Student: The target is a type II toxin-antitoxin system MqsR family toxin from Coriobacteriales, possibly one domain of it: MGRERRRPTYSLATAKALAASGEISMNRRIRTFVKNRTDWVNASDFIRKLFEAADEAHFSKSMDLDIIPGTWADVYKIPFDGETWYVKFFIEGDAVRLNVLSANWDGYIH

The starting binder is a nanobody: QVQLVESGGGLVQPGRSLRLSCAASGYTSDIFLFAWYRQAPGKQRELVASILMSGRTYYADSVKGRFTISRDNGKNTVYLQMNSLKPEDTAVYYCNVGFGDYWGQGTQVTVSS

Computed backbone of the complex, before any changes:
């Protein structure tokens, strides 16, 4: 059972810098969602632009990850490209890589 | 398309060792997390161990000190070395990638006298 808290674990500025530099990991489900549900061709470009649009006011929560306990992920709800996007990510180690766990429309039910 | 193939299961006596492997194919990018789960008859599936691309690991309390997870990023393969096996380790072991995106078919491990 994952714990939640109401403040970010990671600096949004750091997340934005990693996205801008292309240091992004995301799973195939995110790439598939972006390709199938938007006009974007390149999911990495989508994530970079999504994080450009992110603001601290979009922060929703931070949560402990069940699959690797002790690792927290931050959730933002970002207005972008005509939708509000639920985005969940974590940053490993010394800010080496942005790991995007979720990126889909807020409230989307699969 | 992504496929996960587990191997290495079997029937062994208590105290013996097994090494499970899970090879991921069809991925076009790095796999940032592998996990091993197990499910015994009549029980819920439980997380056994997980490993990030960075090498950071997690182990369930029940297997700490006996099991070792490792990965070969060049082969997109994760391993579970299971030492000092006990009857309570009997289960189907499943490989998982992408925080639940993909699951293998499972490999049976049976530990009995």
């Amino acid at each position: 059972m994952g714990r939640e808290r109401r403040r970010p674990t990671y600096s949004l500025a750091t997340a934005k810098a990693l996205a801008a530099s292309g240091e992004i990991s995301m799973n195939r489900r995110i790439r598939t969602f972006v390709k199938n549900r938007t006009d974007w061709v390149n999911a990495s470009d989508f994530i970079r632009k999504l994080f450009e649009a992110a603001d601290e006011a979009h922060f929703s929560k931070s949560m402990d990850l069940d699959i690797i306990p002790g690792t927290w992920a931050d959730v933002y709800k970002i207005p972008f490209d005509g939708e509000t996007w639920y985005v969940k990510f974590f940053i490993e180690g010394d800010a080496v890589r942005l790991n995007v766990l979720s990126a889909n429309w807020d409230g989307y039910i699969h | 398309q992504v496929q996960l193939v587990e191997s290495g299961g079997g029937l062994v006596q208590p105290g013996r060792s097994l090494r499970l492997s899970c090879a991921a194919s069809g991925y076009t990018s790095d796999i940032f997390l592998f996990a091993w789960y197990r499910q015994a008859p009549g029980k819920q599936r439980e997380l056994v161990a997980s490993i990030l691309m960075s090498g950071r690991t997690y182990y369930a309390d029940s297997v700490k000190g006996r099991f070792t997870i490792s990965r070969d990023n060049g082969k997109n393969t994760v391993y579970l070395q299971m030492n000092s096996l006990k009857p309570e380790d009997t289960a189907v072991y499943y490989c998982n990638v992408g925080f639940g995106d993909y699951w293998g078919q499972g490999t049976q491990v049976t530990v009995s006298s």

Where does it sit?

Tutor: It covers the target's loop from Leu65 to Pro69, strand residues including Phe90, Glu92 and Leu101, and the stretch from Met26 to Arg29. Numbering is sequential along each chain, with no antibody scheme. All structures and binding outcomes here are predictions, untested by experiment. Mutations are always in the binder, and the reference is the best design so far.

Student: Take I31F+L33V+M53N+G100D. Leu33 packs on the target's Ile67 and Ile68, Met53 on its Arg97; the other two have no steady contact.

Tutor: Predicted affinity rises, making this the reference. Val33 keeps Ile67, Asp100 grazes the target's Asn27 to Arg29, and Phe31 and Asn53 hold nothing steadily. Binder Asp30 gains a salt bridge to Arg31, while Asp101 loses its bridge to Arg29. Extra negative charge may suit these arginines, but no mutation can be credited alone.

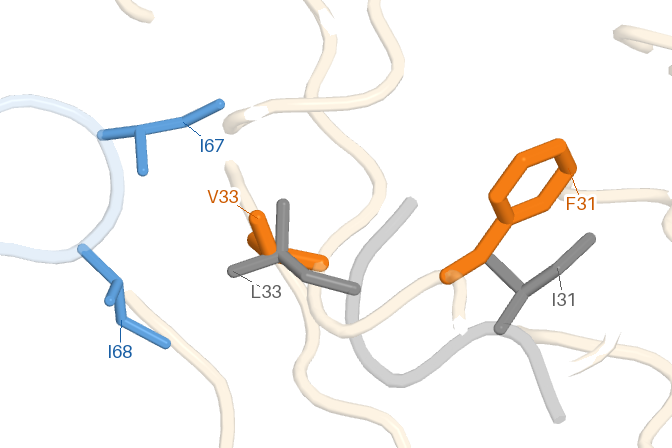
L33V and I31F beside target Ile67 and Ile68, with old side chains gray, new ones orange and target residues blue. In every panel, a dashed line is a polar contact in that particular model; only those that persist from model to model count as bonds in the text.

Student: And S50R+N53L? In CDR2, Ser50 hydrogen-bonds to the backbone of target Ile67.

Tutor: It ranks far worse, with no reliable pose. Arginine may not fit where serine reaches the backbone.

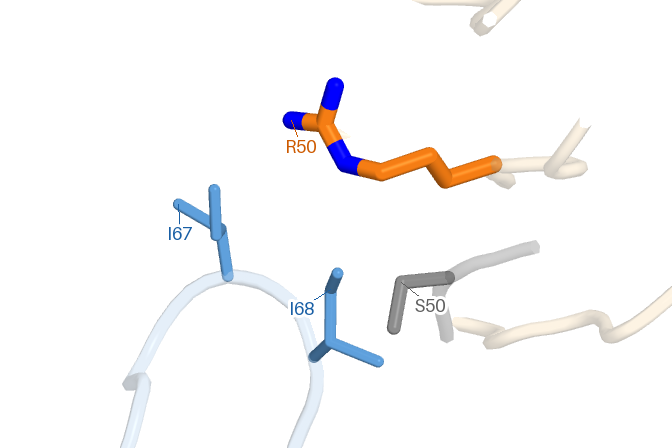
S50R with target Ile67 and Ile68.

Student: What about G98Y, in CDR3? Gly98 only brushes target Ile67.

Tutor: Predicted affinity falls sharply. Tyr98 hydrogen-bonds to target Asp66 and packs against Asp66 and Ile67, but binder Phe99 loses Ile67 and Leu47 loses Pro69. The ring probably disrupts its neighbors' packing.

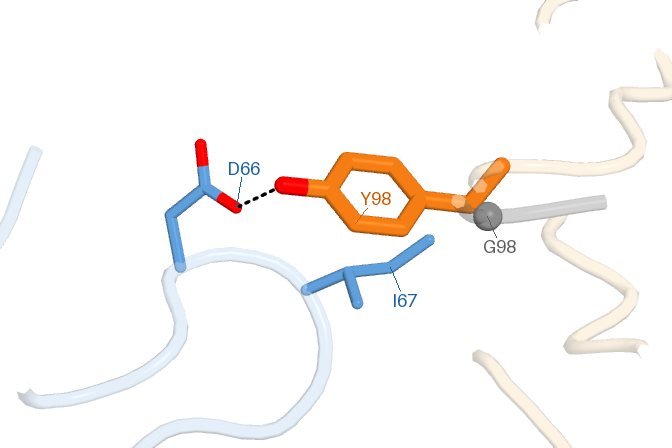
G98Y with target Asp66 and Ile67.

Student: Consider F32Y+S50V+Y58A+F99L. Besides Ser50's bond, Phe32 lies against the target's Ser25, Met26, Asn99 and Leu101, Tyr58 against Pro69, and Phe99 against Leu65, Ile67 and Leu101.

Tutor: Predicted binding is greatly reduced, and the pose is uncertain. Losing two rings and a hydrogen-bonding hydroxyl together may be too much.

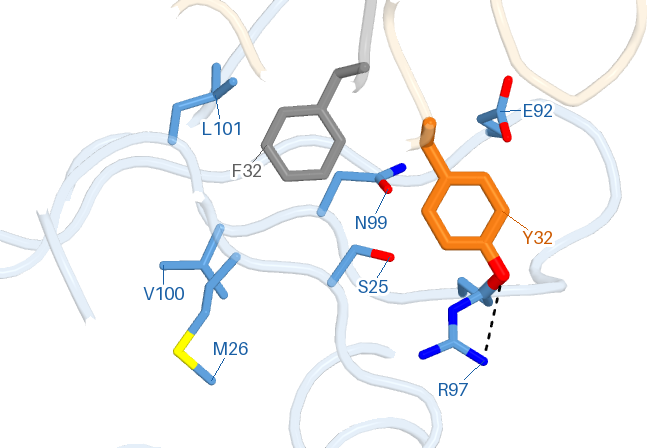
F32Y among target Ser25, Met26, Asn99 and Leu101.

Student: How does L52M+R56Q+F99D+Y102L fare? Leu52 packs on target Ile68, Phe90 and Glu92, and Phe99 on the leucines and Ile67. Arg56 and Tyr102 make only glancing contact.

Tutor: It ranks worse. Met52 keeps the same partners, Gln56 hydrogen-bonds to target Thr71, and Leu102 has no steady contact. Asp99 forms a salt bridge with Arg28 but gives up the hydrophobic packing, plausibly a poor trade.

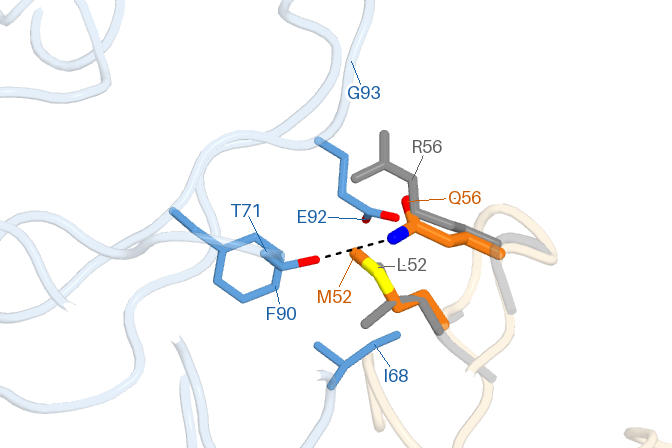
L52M and R56Q near target Ile68, Thr71, Phe90 and Glu92.

Student: And F32N+S50M, at the ring against target Met26 and the serine bonded to Ile67?

Tutor: Predicted affinity drops steeply, and no dependable pose emerges. Asparagine may be too polar at 32, or methionine too long at 50.

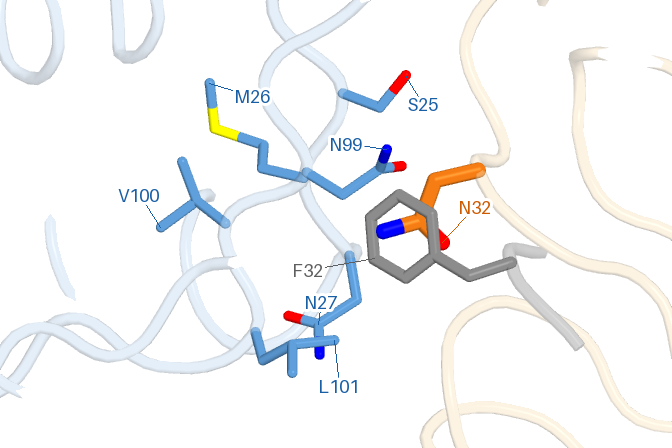
F32N near target Ser25, Met26, Asn99 and Leu101.

Student: What of F32Y+V33I+S54R+D100W? Phe32 meets target Met26 and Leu101, Val33 meets Ile67, Ser54 hydrogen-bonds to Glu92, and Asp100 skims the arginines.

Tutor: This is expected to reduce affinity greatly. Ile33 adds target Ile68, Arg54 forms a salt bridge with Asp94, and Trp100 reaches Ile67. However, Tyr32 loses Met26 and Leu101, perhaps because its hydroxyl fits poorly there.

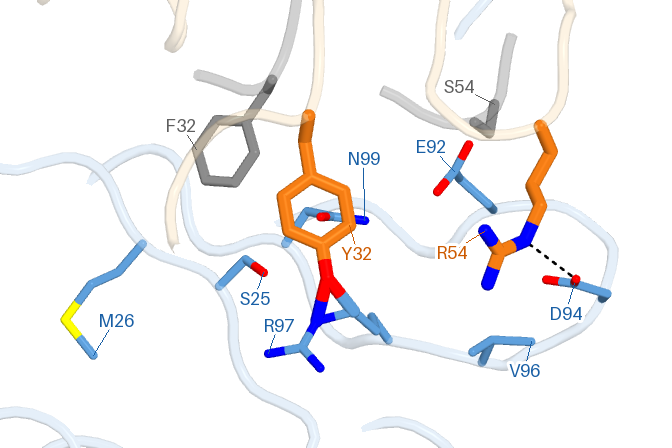
F32Y and S54R near target Ser25, Met26, Glu92, Asp94 and Asn99.

Student: Take A35K+S54V. Ala35 rests on target Ile67, and Ser54 bonds to Glu92.

Tutor: It ranks much worse, without a trustworthy pose. Lysine probably crowds Ile67 with a charged chain, and valine cannot replace serine's hydrogen bond.

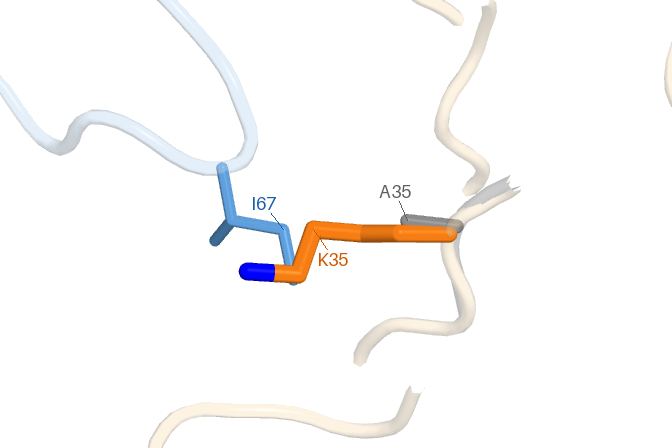
A35K beside target Ile67, laid onto the earlier design's pose.

Student: And V33I+F34W+N53E+D100S? Val33 packs on target Ile67, Asp100 makes light contact, and the others have no steady partner.

Tutor: Predicted binding is far weaker, and the placement is unresolved. The contacts don't explain it, though tryptophan might disturb the nanobody's own packing.

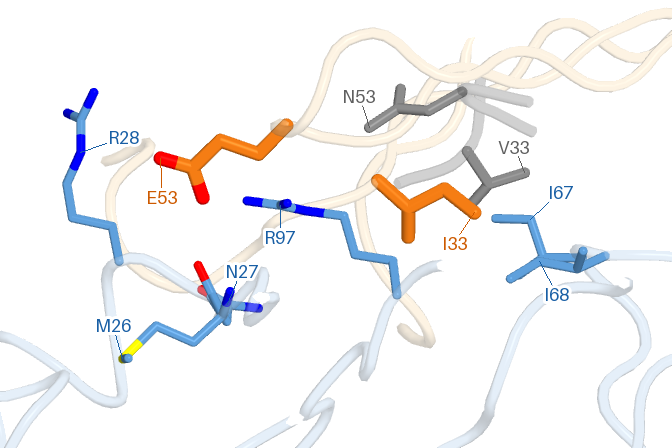
V33I and N53E with target Met26, Asn27, Arg28, Ile67, Ile68 and Arg97.

Student: What about V33E+A35D? Both positions touch target Ile67.

Tutor: Predicted affinity falls a long way, leaving no credible pose. Burying two carboxylates against a hydrocarbon side chain would be costly.

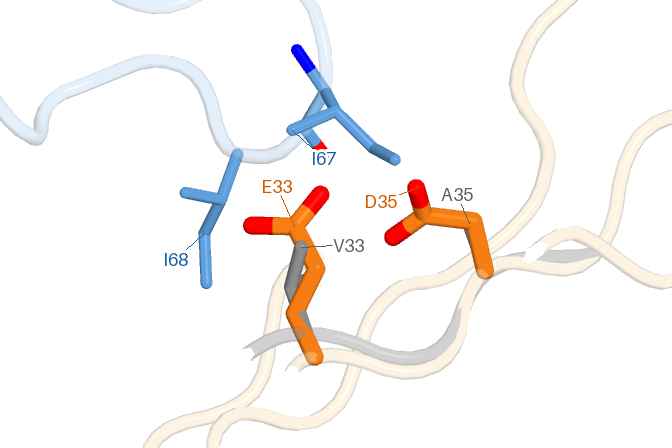
V33E and A35D near target Ile67 and Ile68, laid onto the earlier design's pose.

Student: How about Y58P alone? Tyr58 lies on target Pro69.

Tutor: It ranks far worse and cannot be placed reliably. Proline removes the ring's broad surface and may distort the binder's backbone.

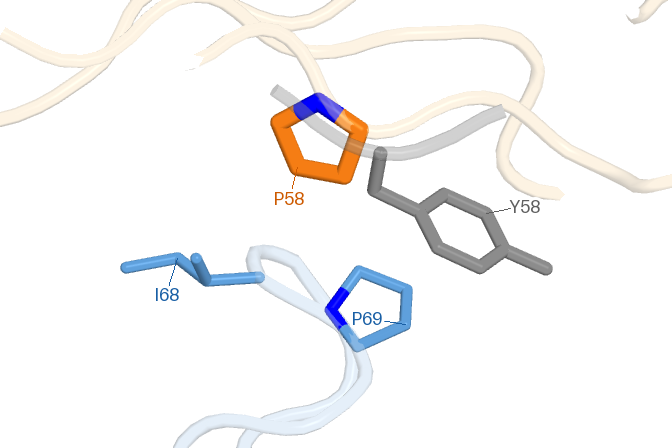
Y58P with target Ile68 and Pro69.

Student: And V33Q, at the CDR1 valine against target Ile67?

Tutor: Predicted binding is sharply reduced, with the pose in doubt. This single mutation suggests that a longer, polar side chain is unwelcome here even without charge.

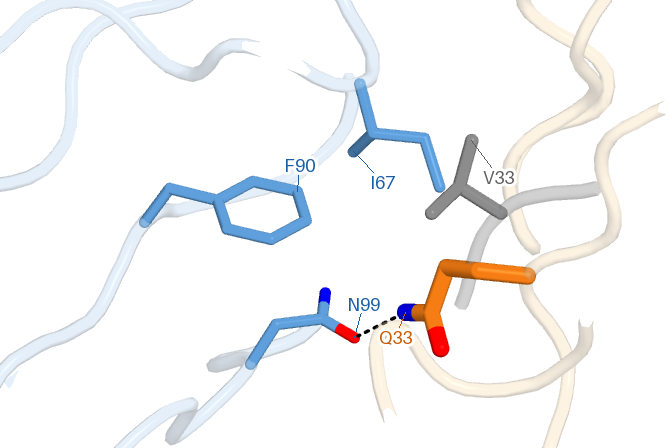
V33Q with target Ile67, Phe90 and Asn99.

Student: Consider R56Y. Arg56 lightly touches the target's Ile68, Thr71 and Glu92.

Tutor: Predicted binding is essentially unchanged, so the reference stays. Tyr56 packs on Ile68, as Ser50 now does. One modest contact seems to replace another.

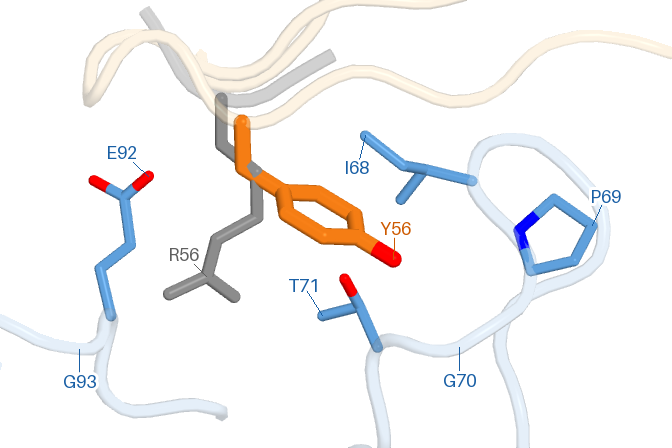
R56Y near target Ile68, Thr71 and Glu92.

Student: What does F32I do? Phe32 contacts target Ser25, Met26, Asn99 and Leu101.

Tutor: It is expected to enhance affinity and becomes the reference. Ile32 keeps those partners and adds target Phe90, while binder Asp101 regains Arg29 and Leu47 loses Pro69. A branched aliphatic chain apparently fits this hollow better than a flat ring.

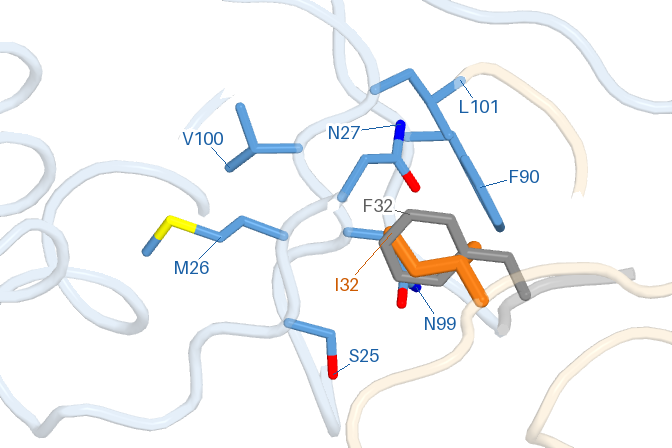
F32I among target Ser25, Met26, Phe90, Asn99 and Leu101.

Student: And S50K+N96H? Ser50 bonds to the backbone of target Ile67, which binder Asn96 just brushes.

Tutor: Predicted affinity falls heavily, with no convincing pose. Every replacement of Ser50 so far is bulkier and fares badly, suggesting tight space, though each comes with other mutations.

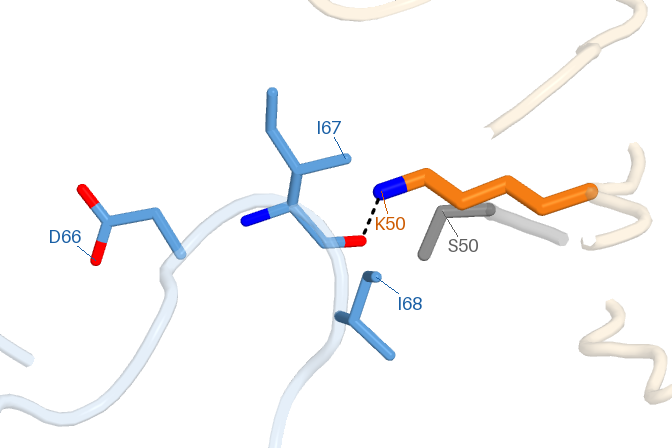
S50K with target Asp66, Ile67 and Ile68.

Student: Take L52I+T57S. Leu52 packs on target Ile68 and Phe90, and Thr57 grazes Ile68.

Tutor: Predicted binding is improved, and both carry into the reference. Ile52 also reaches target Glu92, where Ser54 now packs too. Ser57 has no steady contact, and Asp101 loses its salt bridge. CDR2 may sit more snugly, but either mutation could be responsible.

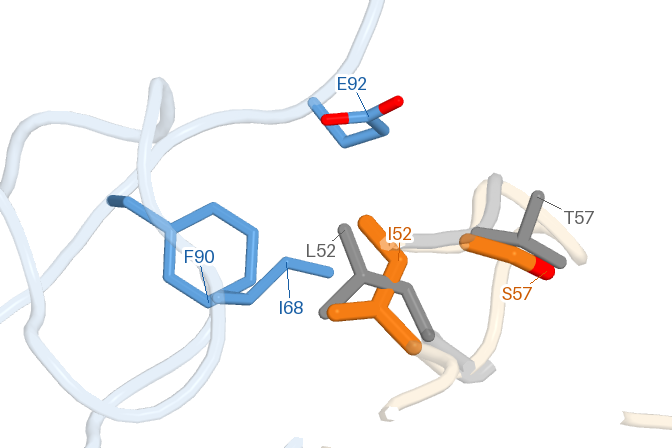
L52I and T57S near target Ile68, Phe90 and Glu92.

Student: What about Y58R? Tyr58 now covers target Ile68 and Pro69.

Tutor: It ranks worse. Arg58 keeps both and hydrogen-bonds to Pro69's backbone, while binder Tyr102 loses Arg28. A ring probably covers this nonpolar loop better than a flexible, charged chain.

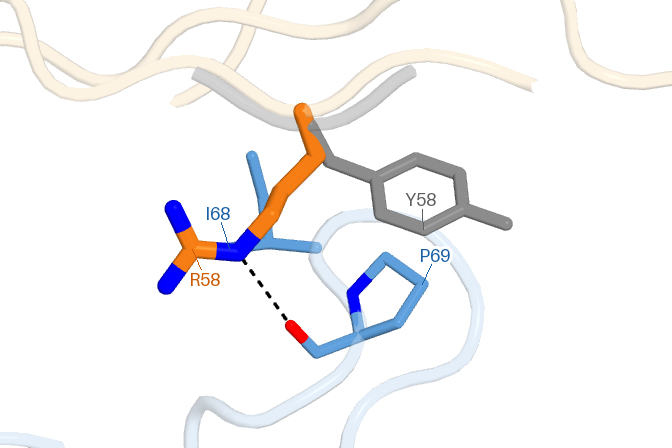
Y58R with target Ile68 and Pro69.

Student: And R56Y+F99G? Arg56 now has a hydrogen bond to target Thr71 and a salt bridge to Glu92. Phe99 packs on Leu65, Ile67 and Leu101.

Tutor: Predicted affinity falls. Tyr56 meets target Ile68 and bonds to Pro69's backbone, while Gly99 only skims Asn27 and Arg29. R56Y was neutral earlier, which points to the missing phenylalanine, although Arg56 now has more to lose.

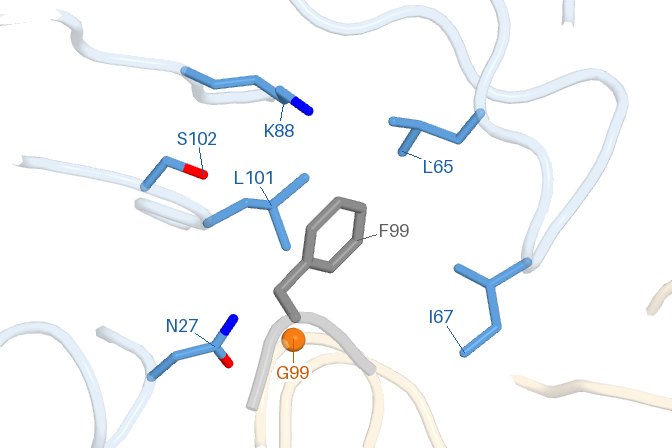
F99G near target Asn27, Leu65, Ile67 and Leu101.

Student: How does S29A fare? Ser29, in CDR1, has no steady target contact.

Tutor: It ranks about level, and the reference stands. Ala29 has no steady partner either, which likely explains it. Binder Asp101's bridge to Arg29 returns without evident benefit.

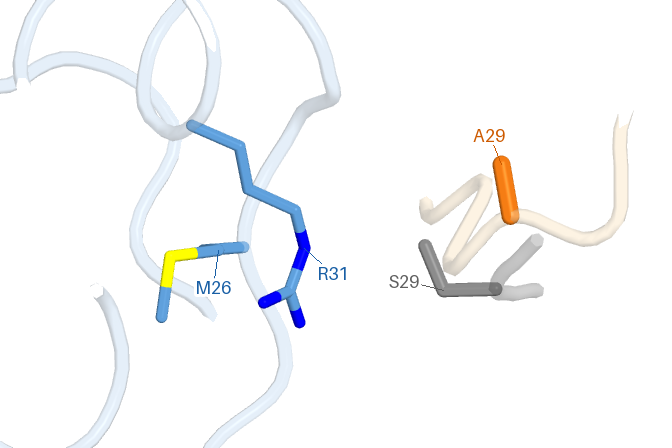
S29A with target Met26 and Arg31.

Student: Which design ranks best overall?

Tutor: The one carrying I31F+F32I+L33V+L52I+M53N+T57S+G100D, which ranks far better than the start and has a confidently predicted interface: QVQLVESGGGLVQPGRSLRLSCAASGYTSDFIVFAWYRQAPGKQRELVASIINSGRSYYADSVKGRFTISRDNGKNTVYLQMNSLKPEDTAVYYCNVGFDDYWGQGTQVTVSS

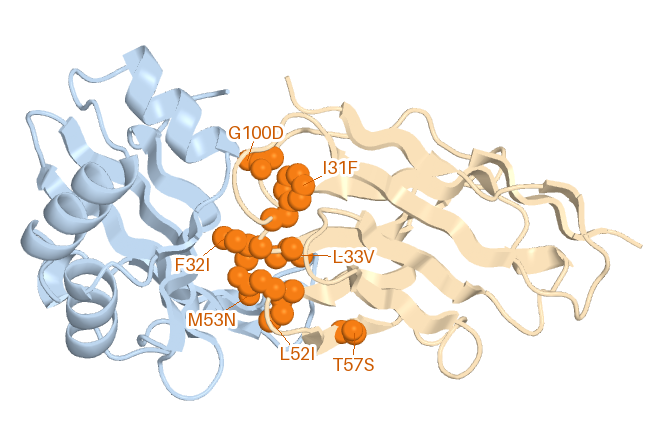
The final complex, with the target pale blue, the binder pale orange and side chains that differ from the start as orange spheres.

Student: So what does this target want from a binder?

Tutor: The predictions favor close, nonpolar packing around the target's Ile67, from binder Val33, Ala35, Leu47 and Phe99, with a small Ser50 bonding to its backbone. They favor isoleucine at 32, against target Met26, Phe90 and Leu101, and an aromatic ring at 58, over Ile68 and Pro69. Ile52 bridges target Ile68 and Phe90, though its benefit is not isolated.

Polar contacts complete the modelled interface: binder Ser54 and Arg56 meet Glu92, Asn53 bonds to Asn99, and Asp100 bonds to the backbone of Arg28 and Arg29.

The predictions argue against polar or charged side chains at 33 and 35, bulk at 50 and 98, proline at 58, and giving up the ring at 99. An added hydrogen bond or salt bridge does not appear to repay lost hydrophobic packing.